The target was a YezG family immunity protein from Ruminococcus.

Target sequence: MEAINLLQKELGQFLVQIMPVEWSKICFYSECNSGRCSAWFAFIEKKTGIICTQDFFWDRYNSYPISKMEVYLKLTDFVIALHNAYKDKFGPEKVWHTLSYTVTNDCKFHIDLGYEDKDVSVMRTHEEVFKNFFGVPYEYIEGKYPY

Starting antibody Fv, numbered sequentially along each chain: VH: QVQLQQSDAELVKPGASVKISCKASGYSSYFLDVHWAKQKPEQGLEWIGYIEMYNPRTKYNEKFKGKATLTADKSSSTAYMQLNSLTSEDSAVYFCKRGILGHWGQGTTLTVSS VL: DIQMTQSPASLSVSVGETVTITCRASENLGNGLAWYQQKQGKSPQLLVYAPFFLEDGVPSRFSGSGSGTQYSLKINSLQSEDFGSYYCQHLVLTPWTFGGGTRLEIK

Backbone model:
């Protein structure tokens, strides 16, 4: 549990550190299968209330100095390490397949782990993940932005 | 608890090479980027570079390319920094640090005797 | 490379005073800035990151602020254990350079 707690803290610290502006909520989602993990994030810009997703992050903050690939690789490294720590602690049959991670502006973390059956392993779309975090329809596509 | 243990102080002759180790213990061995910094007595810190332990990729401060070589052994959770062609300007305390914001090792004092 | 200018370079103050240390960057850092404390003969220790959040165990008399290219570390009601050196570091693009440091001494 100490390794799991440390990795969860460090993931949260990284998420808050990479934010380009003041924010009110950060959401991170991962699906892990066979030692590979995806990474997707979004945040609520504090001043506007606009939800900025990973899909539009670099378009909205076009002078952002860290590349999309570098952020993605760091996030997946964190989640792979966390997933391996769970496997080592609880065994490979008792490891989660999905991770939902939220950070509020008081720096409190919430983590929600999914142990769903592999038979329903259709990966969630970014639209589904968005809806699960924010409770509203996903409002982007080529030239459209969340309001 | 996260602990980084660095190798003992070194006294070496000019022109030699030295290899400083930084070993992570406990749960920190699951995921570890190791950063290195140089500090001369009563001077500021200089960032040397980092190495990723699990997918060995390195980044160097241009000032230290050719001087420092970073390597890692993930099976022992140990990172290494080799310093080549030593001069008196290389006499300093060298620190390792886990991750972007992590814990620092205790430092390794290098003295290059004239 | 992103240049970091830290001021003041040194400061003599008494216990109980309030201190402000500043770092200026040549480029926008966003939230990619951290502050470290280093006591003589010891390793640096993280104080503040991203640039508002205190590391675990850091007293609430420490606070960070700033955005863009200008950042500050504030120590309210300075205590005897706060004397030492302070460094900022940007964590945006390599090389991840440090500020020149601020030596905080007893007056």
């Amino acid at each position: 549990m100490e390794a799991i707690n440390l990795l969860q803290k460090e993931l949260g610290q990284f998420l808050v550190q990479i934010m380009p502006v003041e924010w009110s909520k950060i959401c991170f989602y991962s699906e892990c299968n066979s030692g590979r993990c995806s990474a997707w994030f979004a945040f609520i810009e504090k001043k506007t209330g606009i939800i900025c997703t990973q899909d539009f992050f670099w378009d909205r903050y076009n002078s952002y100095p860290i590349s999309k690939m570098e952020v993605y690789l760091k996030l997946t490294d964190f989640v792979i390490a966390l997933h391996n720590a769970y496997k080592d602690k609880f065994g490979p049959e008792k490891v989660w397949h999905t991770l939902s991670y939220t950070v509020t502006n008081d720096c409190k973390f919430h983590i929600d782990l999914g142990y769903e059956d592999k038979d329903v392993s259709v990966m969630r779309t970014h639209e589904e993940v968005f809806k699960n975090f924010f409770g509203v329809p996903y409002e982007y596509i080529e030239g459209k932005y969340p309001y | 608890q996260v602990q980084l243990q660095q190798s003992d102080a070194e006294l070496v002759k000019p022109g030699a090479s030295v290899k400083i180790s930084c070993k992570a213990s406990g749960y920190s061995s699951y995921f570890l980027d190791v950063h290195w910094a140089k500090q001369k007595p009563e001077q500021g810190l200089e960032w040397i570079g980092y190495i990723e332990m699990y997918n060995p990729r390195t980044k160097y401060n241009e000032k230290f390319k050719g001087k420092a070589t970073l390597t890692a052994d993930k099976s022992s959770s140990t990172a290494y920094m080799q310093l080549n062609s030593l001069t008196s300007e290389d006499s300093a305390v060298y620190f390792c640090k886990r991750g972007i914001l992590g814990h620092w090792g205790q430092g390794t004092t290098l003295t290059v005797s004239s | 490379d992103i240049q970091m200018t830290q001021s003041p370079a040194s400061l003599s103050v008494s216990v109980g005073e309030t201190v402000t240390i500043t770092c200026r960057a040549s480029e926008n850092l966003g939230n990619g800035l951290a502050w470290y404390q280093q006591k003589q003969g010891k390793s640096p220790q993280l104080l503040v990151y991203a640039p508002f959040f205190l590391e675990d165990g850091v007293p609430s008399r420490f606070s960070g602020s700033g955005s863009g290219t200008q950042y500050s570390l504030k120590i309210n009601s300075l205590q005897s254990e706060d004397f030492g050196s302070y460094y900022c570091q940007h964590l945006v693009l390599t090389p991840w350079t440090f500020g020149g440091g601020t030596r905080l001494e007893i007056k």

All structures and outcomes described here were predicted by computation, and none was verified by measurement.

With heavy Tyr30→Thr in CDR-H1, the starting design was predicted to remain the better binder. The tyrosine had rested against target Ala3, Leu7, Asn84, Ala85 and Asp88 and hydrogen-bonded to Asp88. The variant could not be placed reliably on the target, perhaps because threonine was too short to span that helical surface. Tyrosine stayed.

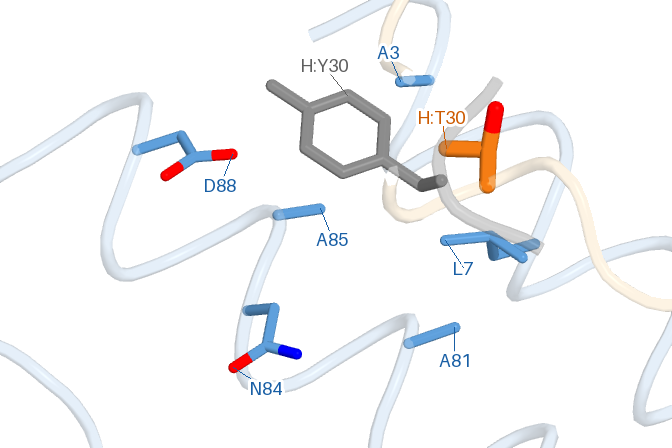
Heavy Tyr30→Thr, with the old side chain in gray, the new one in orange, and target Ala3, Leu7, Asn84, Ala85 and Asp88 in blue. Throughout, dashed lines are the polar contacts of just the one model drawn; the text goes by what most predictions agree on, which may be fewer bonds.

Light Val92→Thr in CDR-L3 was expected to leave the antibody about as potent a binder as the starting design. Both side chains lay against target Pro65, consistent with their similar shapes, although light Ala50 lost its packing against target Gln17. The change was not kept.

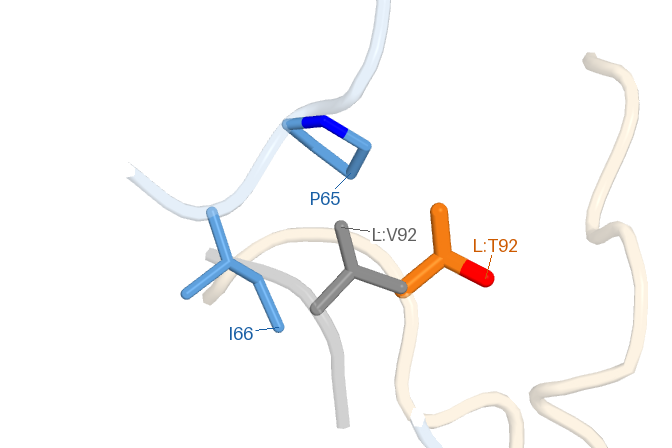
Light Val92→Thr beside target Pro65 and Ile66.

Taken on its own, heavy Leu101→Arg in CDR-H3 appeared to strongly disfavor predicted binding. Leucine had only grazed target Gln13 and Gln17, and the variant had no dependable binding orientation. A charged group may have been hard to accommodate against this helix, and the change was dropped.

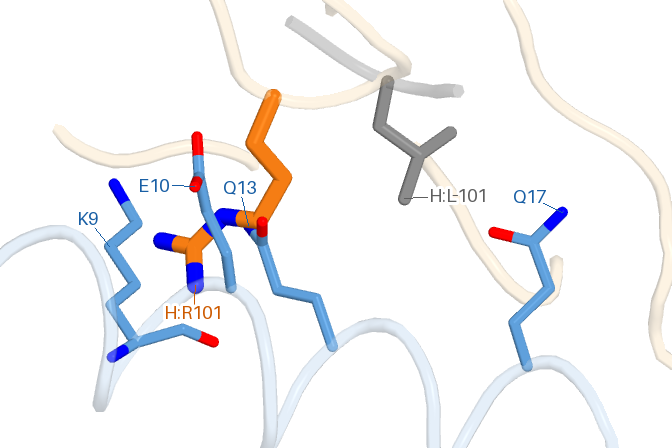
Heavy Leu101→Arg, overlaid on the earlier design's pose, with target Lys9, Glu10, Gln13 and Gln17.

Introduced into CDR-L1, light Gly30→Phe was a large improvement for predicted binding. Glycine had scarcely reached target Pro20, whereas the ring packed against Pro20, Ser63, Tyr64 and Pro65 in the target's loops. Light Phe52 also gained contact with target Glu22, while light Asn31 lost its hydrogen bond to the backbone of target Met19. Covering the proline and tyrosine rings probably outweighed that loss. This variant became the best design so far.

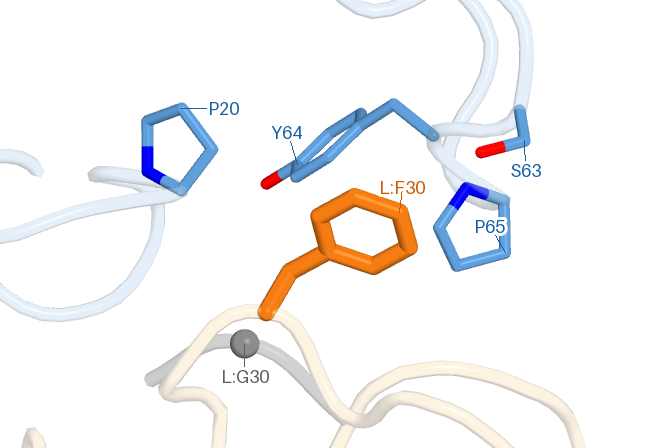
Light Gly30→Phe with target Pro20, Ser63, Tyr64 and Pro65.

Next to the best design so far, a variant combining heavy Tyr27→Leu, heavy Tyr30→Trp and light Phe30→Val was predicted to bind far worse. Heavy Tyr27 had covered target Glu2 and Ala3. Heavy Tyr30 had met target Leu7, Ala81, Asn84 and Ala85 and hydrogen-bonded to Asp88, and light Phe30 had covered the target's loops. The variant gave no trustworthy complex, so the cost of removing two rings could not be separated from that of enlarging another. All three changes were discarded.

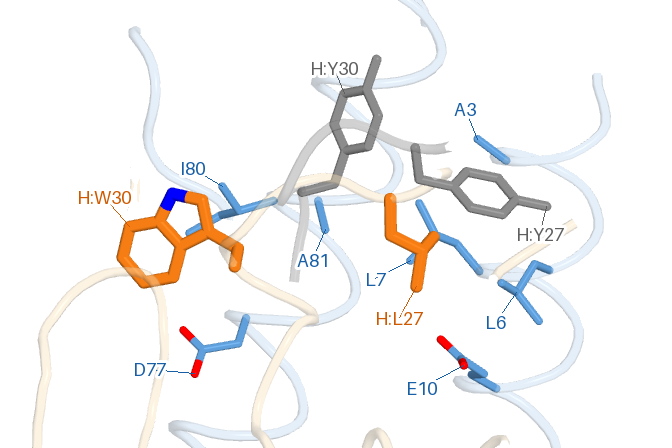
Heavy Tyr30→Trp and Tyr27→Leu, overlaid on the earlier design's pose, near target Ala3, Leu6, Leu7 and Ala81.

With heavy Arg57→Ser in CDR-H2, the best design so far was roughly matched in predicted binding. Arginine had sat near the like charge of target Lys74, and serine made no lasting contact. Any repulsion relieved was apparently minor, and arginine stayed.

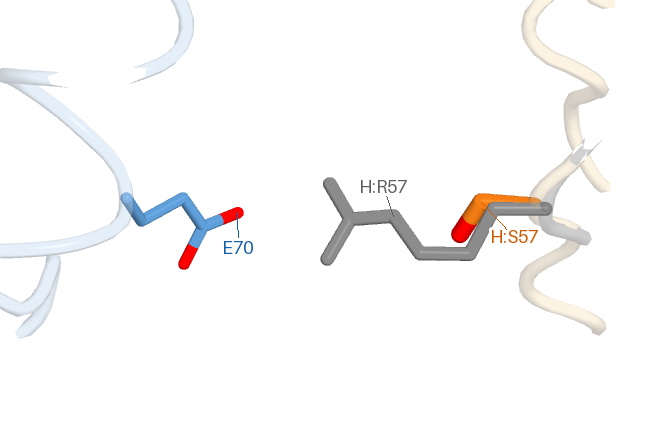
Heavy Arg57→Ser near target Glu70.

Light Tyr49→Phe in the framework and light Phe53→Leu in CDR-L2 were together expected to make the antibody a less potent binder than the best design so far. Light residue 49 still lay against target Gln13 and Val16. Light residue 53 kept target Val16 and Cys107 but no longer reached Trp23. Losing that aromatic contact was a plausible cause, though the missing tyrosine hydroxyl could also have mattered. Neither change was kept.

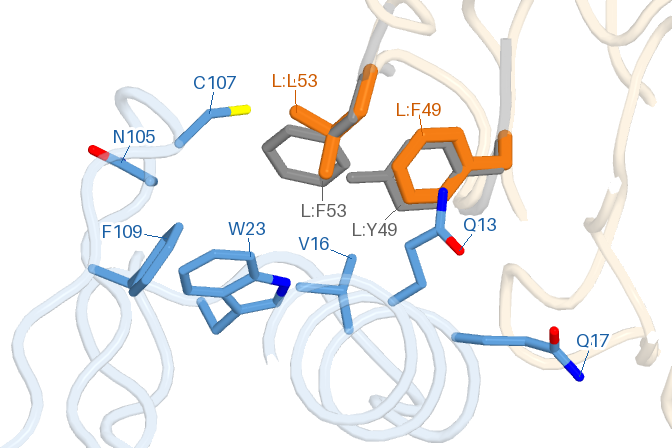
Light Tyr49→Phe and Phe53→Leu with target Gln13, Val16, Trp23 and Cys107.

By itself, heavy Phe31→Val in CDR-H1 appeared about neutral for predicted binding. Neither side chain held a stable contact with the target, which may explain the tolerance. Heavy Leu101 gained packing against target Gln17 without evident benefit, and the best design so far stood.

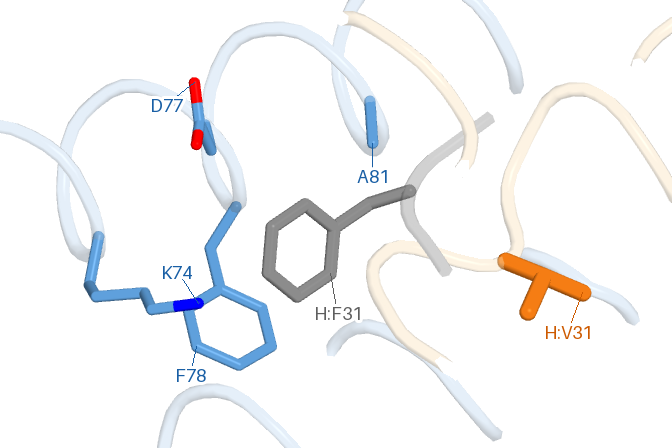
Heavy Phe31→Val near target Lys74, Asp77, Phe78 and Ala81.

Introduced into CDR-H3, heavy Ile100→Pro was a large setback for predicted binding. The contacts did not explain this, since neither residue touched the target consistently in this comparison. Isoleucine had met target Phe14 in the starting design, however, and proline may have distorted the loop by restricting its backbone. Isoleucine was retained.

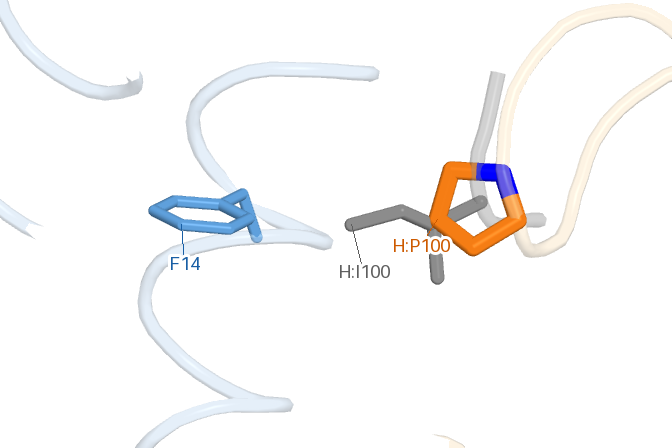
Heavy Ile100→Pro beside target Phe14.

Compared with the best design so far, the heavy Asp33→Asn variant was computed to bind far worse. This CDR-H1 aspartate had formed a salt bridge with target Lys74, and with asparagine the antibody's placement became uncertain. Because the two side chains are nearly the same size, the lost charge was the likely cause. Aspartate stayed.

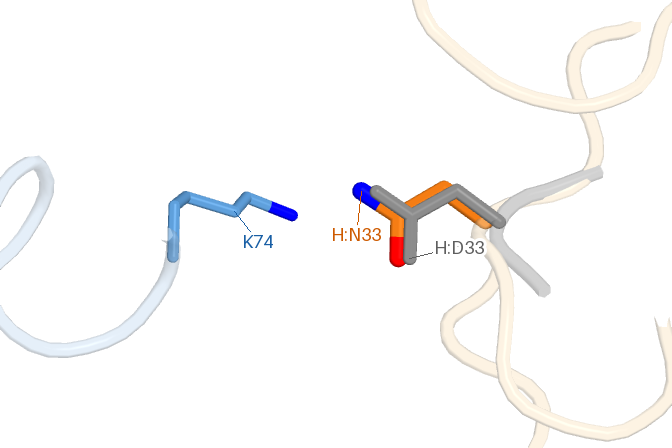
Heavy Asp33→Asn, overlaid on the earlier design's pose, with target Lys74.

With heavy Tyr54→Arg, Asn55→Arg and Leu101→Phe made together, the best design so far was predicted to be outperformed. Neither of the old CDR-H2 residues had engaged the target steadily, whereas both arginines formed salt bridges with target Asp77. In CDR-H3, phenylalanine packed against target Gln13 and Gln17, which leucine had only brushed. Like charges also came close, with heavy Arg55 near target Lys74 and heavy Asp33 near target Asp77. The new bridges and packing presumably outweighed this, though no single change could be credited. All three were carried forward.

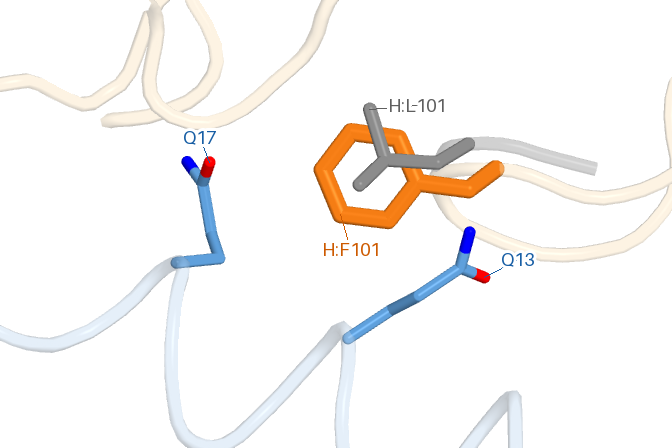
Heavy Leu101→Phe with target Gln13 and Gln17.

Heavy Phe31→Val and light Gly32→Leu were together expected to make the antibody a more potent binder than the best design so far. Heavy Phe31 had by then come to rest on target Asp77 and Phe78, contacts that valine gave up. In CDR-L1, glycine had hardly met target Gln17, while leucine packed against target Gln17, Tyr64, Pro65 and Ile66. Light Asn31 and Ala50 gained backbone hydrogen bonds to target Gln17, and heavy Arg98 gained contact with target Leu6. Heavy Asp33 was no longer close to target Asp77, and light Phe30 left target Pro20. Since the valine alone had been about neutral, leucine filling a gap was the likelier source of the gain, although that earlier variant had a different background. Both changes were kept.

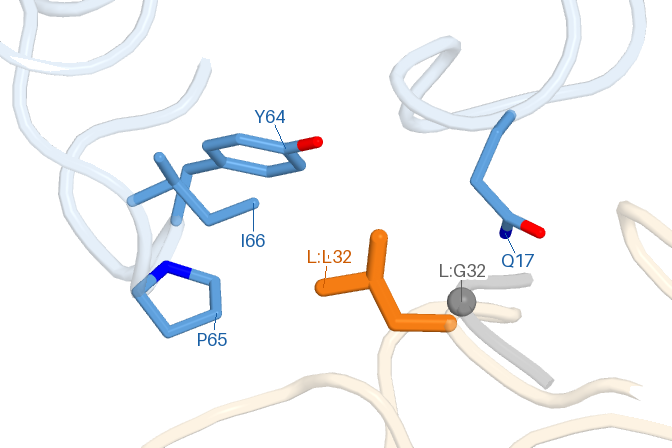
Light Gly32→Leu with target Gln17, Tyr64, Pro65 and Ile66.

Taken as a set, heavy Ser28→Thr, light Asn31→Ile and light Thr94→Ser appeared to disfavor predicted binding. Heavy residue 28 in CDR-H1 lost a faint contact with target Leu6, and light residue 94 in CDR-L3 had no stable contact in either form. In CDR-L1, light residue 31 traded its backbone hydrogen bond to target Gln17 for packing against target Met19, Pro20 and Val21. Light Phe30 and Phe52 picked up target Pro20 and Glu22, respectively, but light Leu32 lost target Gln17 and Pro65. That exchange may have been unfavorable, though the changes were not separated. None was kept.

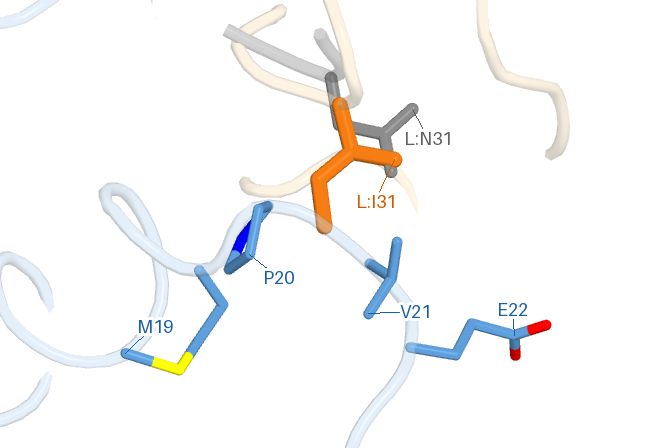
Light Asn31→Ile with target Met19, Pro20, Val21 and Glu22.

Introduced together, heavy Leu32→Tyr in CDR-H1 and heavy Arg57→Ile in CDR-H2 were a setback for predicted binding. Leucine had lain against target Asp77 and Phe78, and arginine by this stage formed a salt bridge with target Glu70. Neither replacement held on to the target. Heavy Tyr27 also exchanged target Glu2 for Leu7, heavy Tyr30 lost target Ala3, and heavy Glu52 was no longer near the like charge of target Glu70. Either change could have been responsible, since the earlier neutral replacement of heavy Arg57 had broken no salt bridge. Both were dropped.

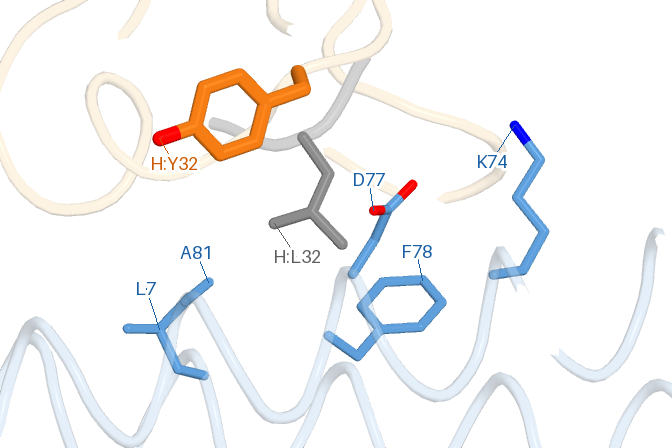
Heavy Leu32→Tyr near target Leu7, Lys74, Asp77, Phe78 and Ala81.

The best design overall carried heavy Phe31→Val, Tyr54→Arg, Asn55→Arg and Leu101→Phe, with light Gly30→Phe and Gly32→Leu. It was predicted to bind far better than the starting design, and its interface was modelled with confidence.

Final sequence: VH: QVQLQQSDAELVKPGASVKISCKASGYSSYVLDVHWAKQKPEQGLEWIGYIEMRRPRTKYNEKFKGKATLTADKSSSTAYMQLNSLTSEDSAVYFCKRGIFGHWGQGTTLTVSS VL: DIQMTQSPASLSVSVGETVTITCRASENLFNLLAWYQQKQGKSPQLLVYAPFFLEDGVPSRFSGSGSGTQYSLKINSLQSEDFGSYYCQHLVLTPWTFGGGTRLEIK

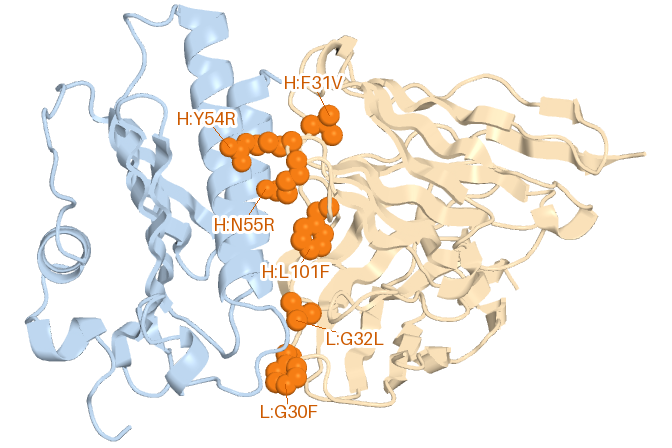
The whole final complex, with the target in pale blue, the antibody in pale orange and the side chains that differ from the start as orange spheres.

In the light chain, the predictions favored hydrophobic bulk against the target's Ser63–Ile66 loop, most clearly phenylalanine at position 30 and probably leucine at 32. They also favored keeping light Tyr49 and Phe53 over target Gln13, Val16 and Trp23, and preserving the contacts of light Asn31, Leu32 and Ala50 with target Gln17.

In the heavy chain, they favored tyrosine at 30 reaching target Asp88 and a negative charge at 33 facing target Lys74. Arginines at heavy 54 and 55 beside target Asp77 and phenylalanine at heavy 101 over target Gln13 and Gln17 were favored as a group. Salt bridges from heavy Arg98 to target Glu10, heavy Glu52 to target Lys74, and light Glu55 and Asp56 to target Lys9 also featured in the final interface but were never varied.

The predictions argued against threonine at heavy 30, asparagine at heavy 33, proline at heavy 100 and arginine at heavy 101, and against trading heavy Leu32 and Arg57 together for tyrosine and isoleucine.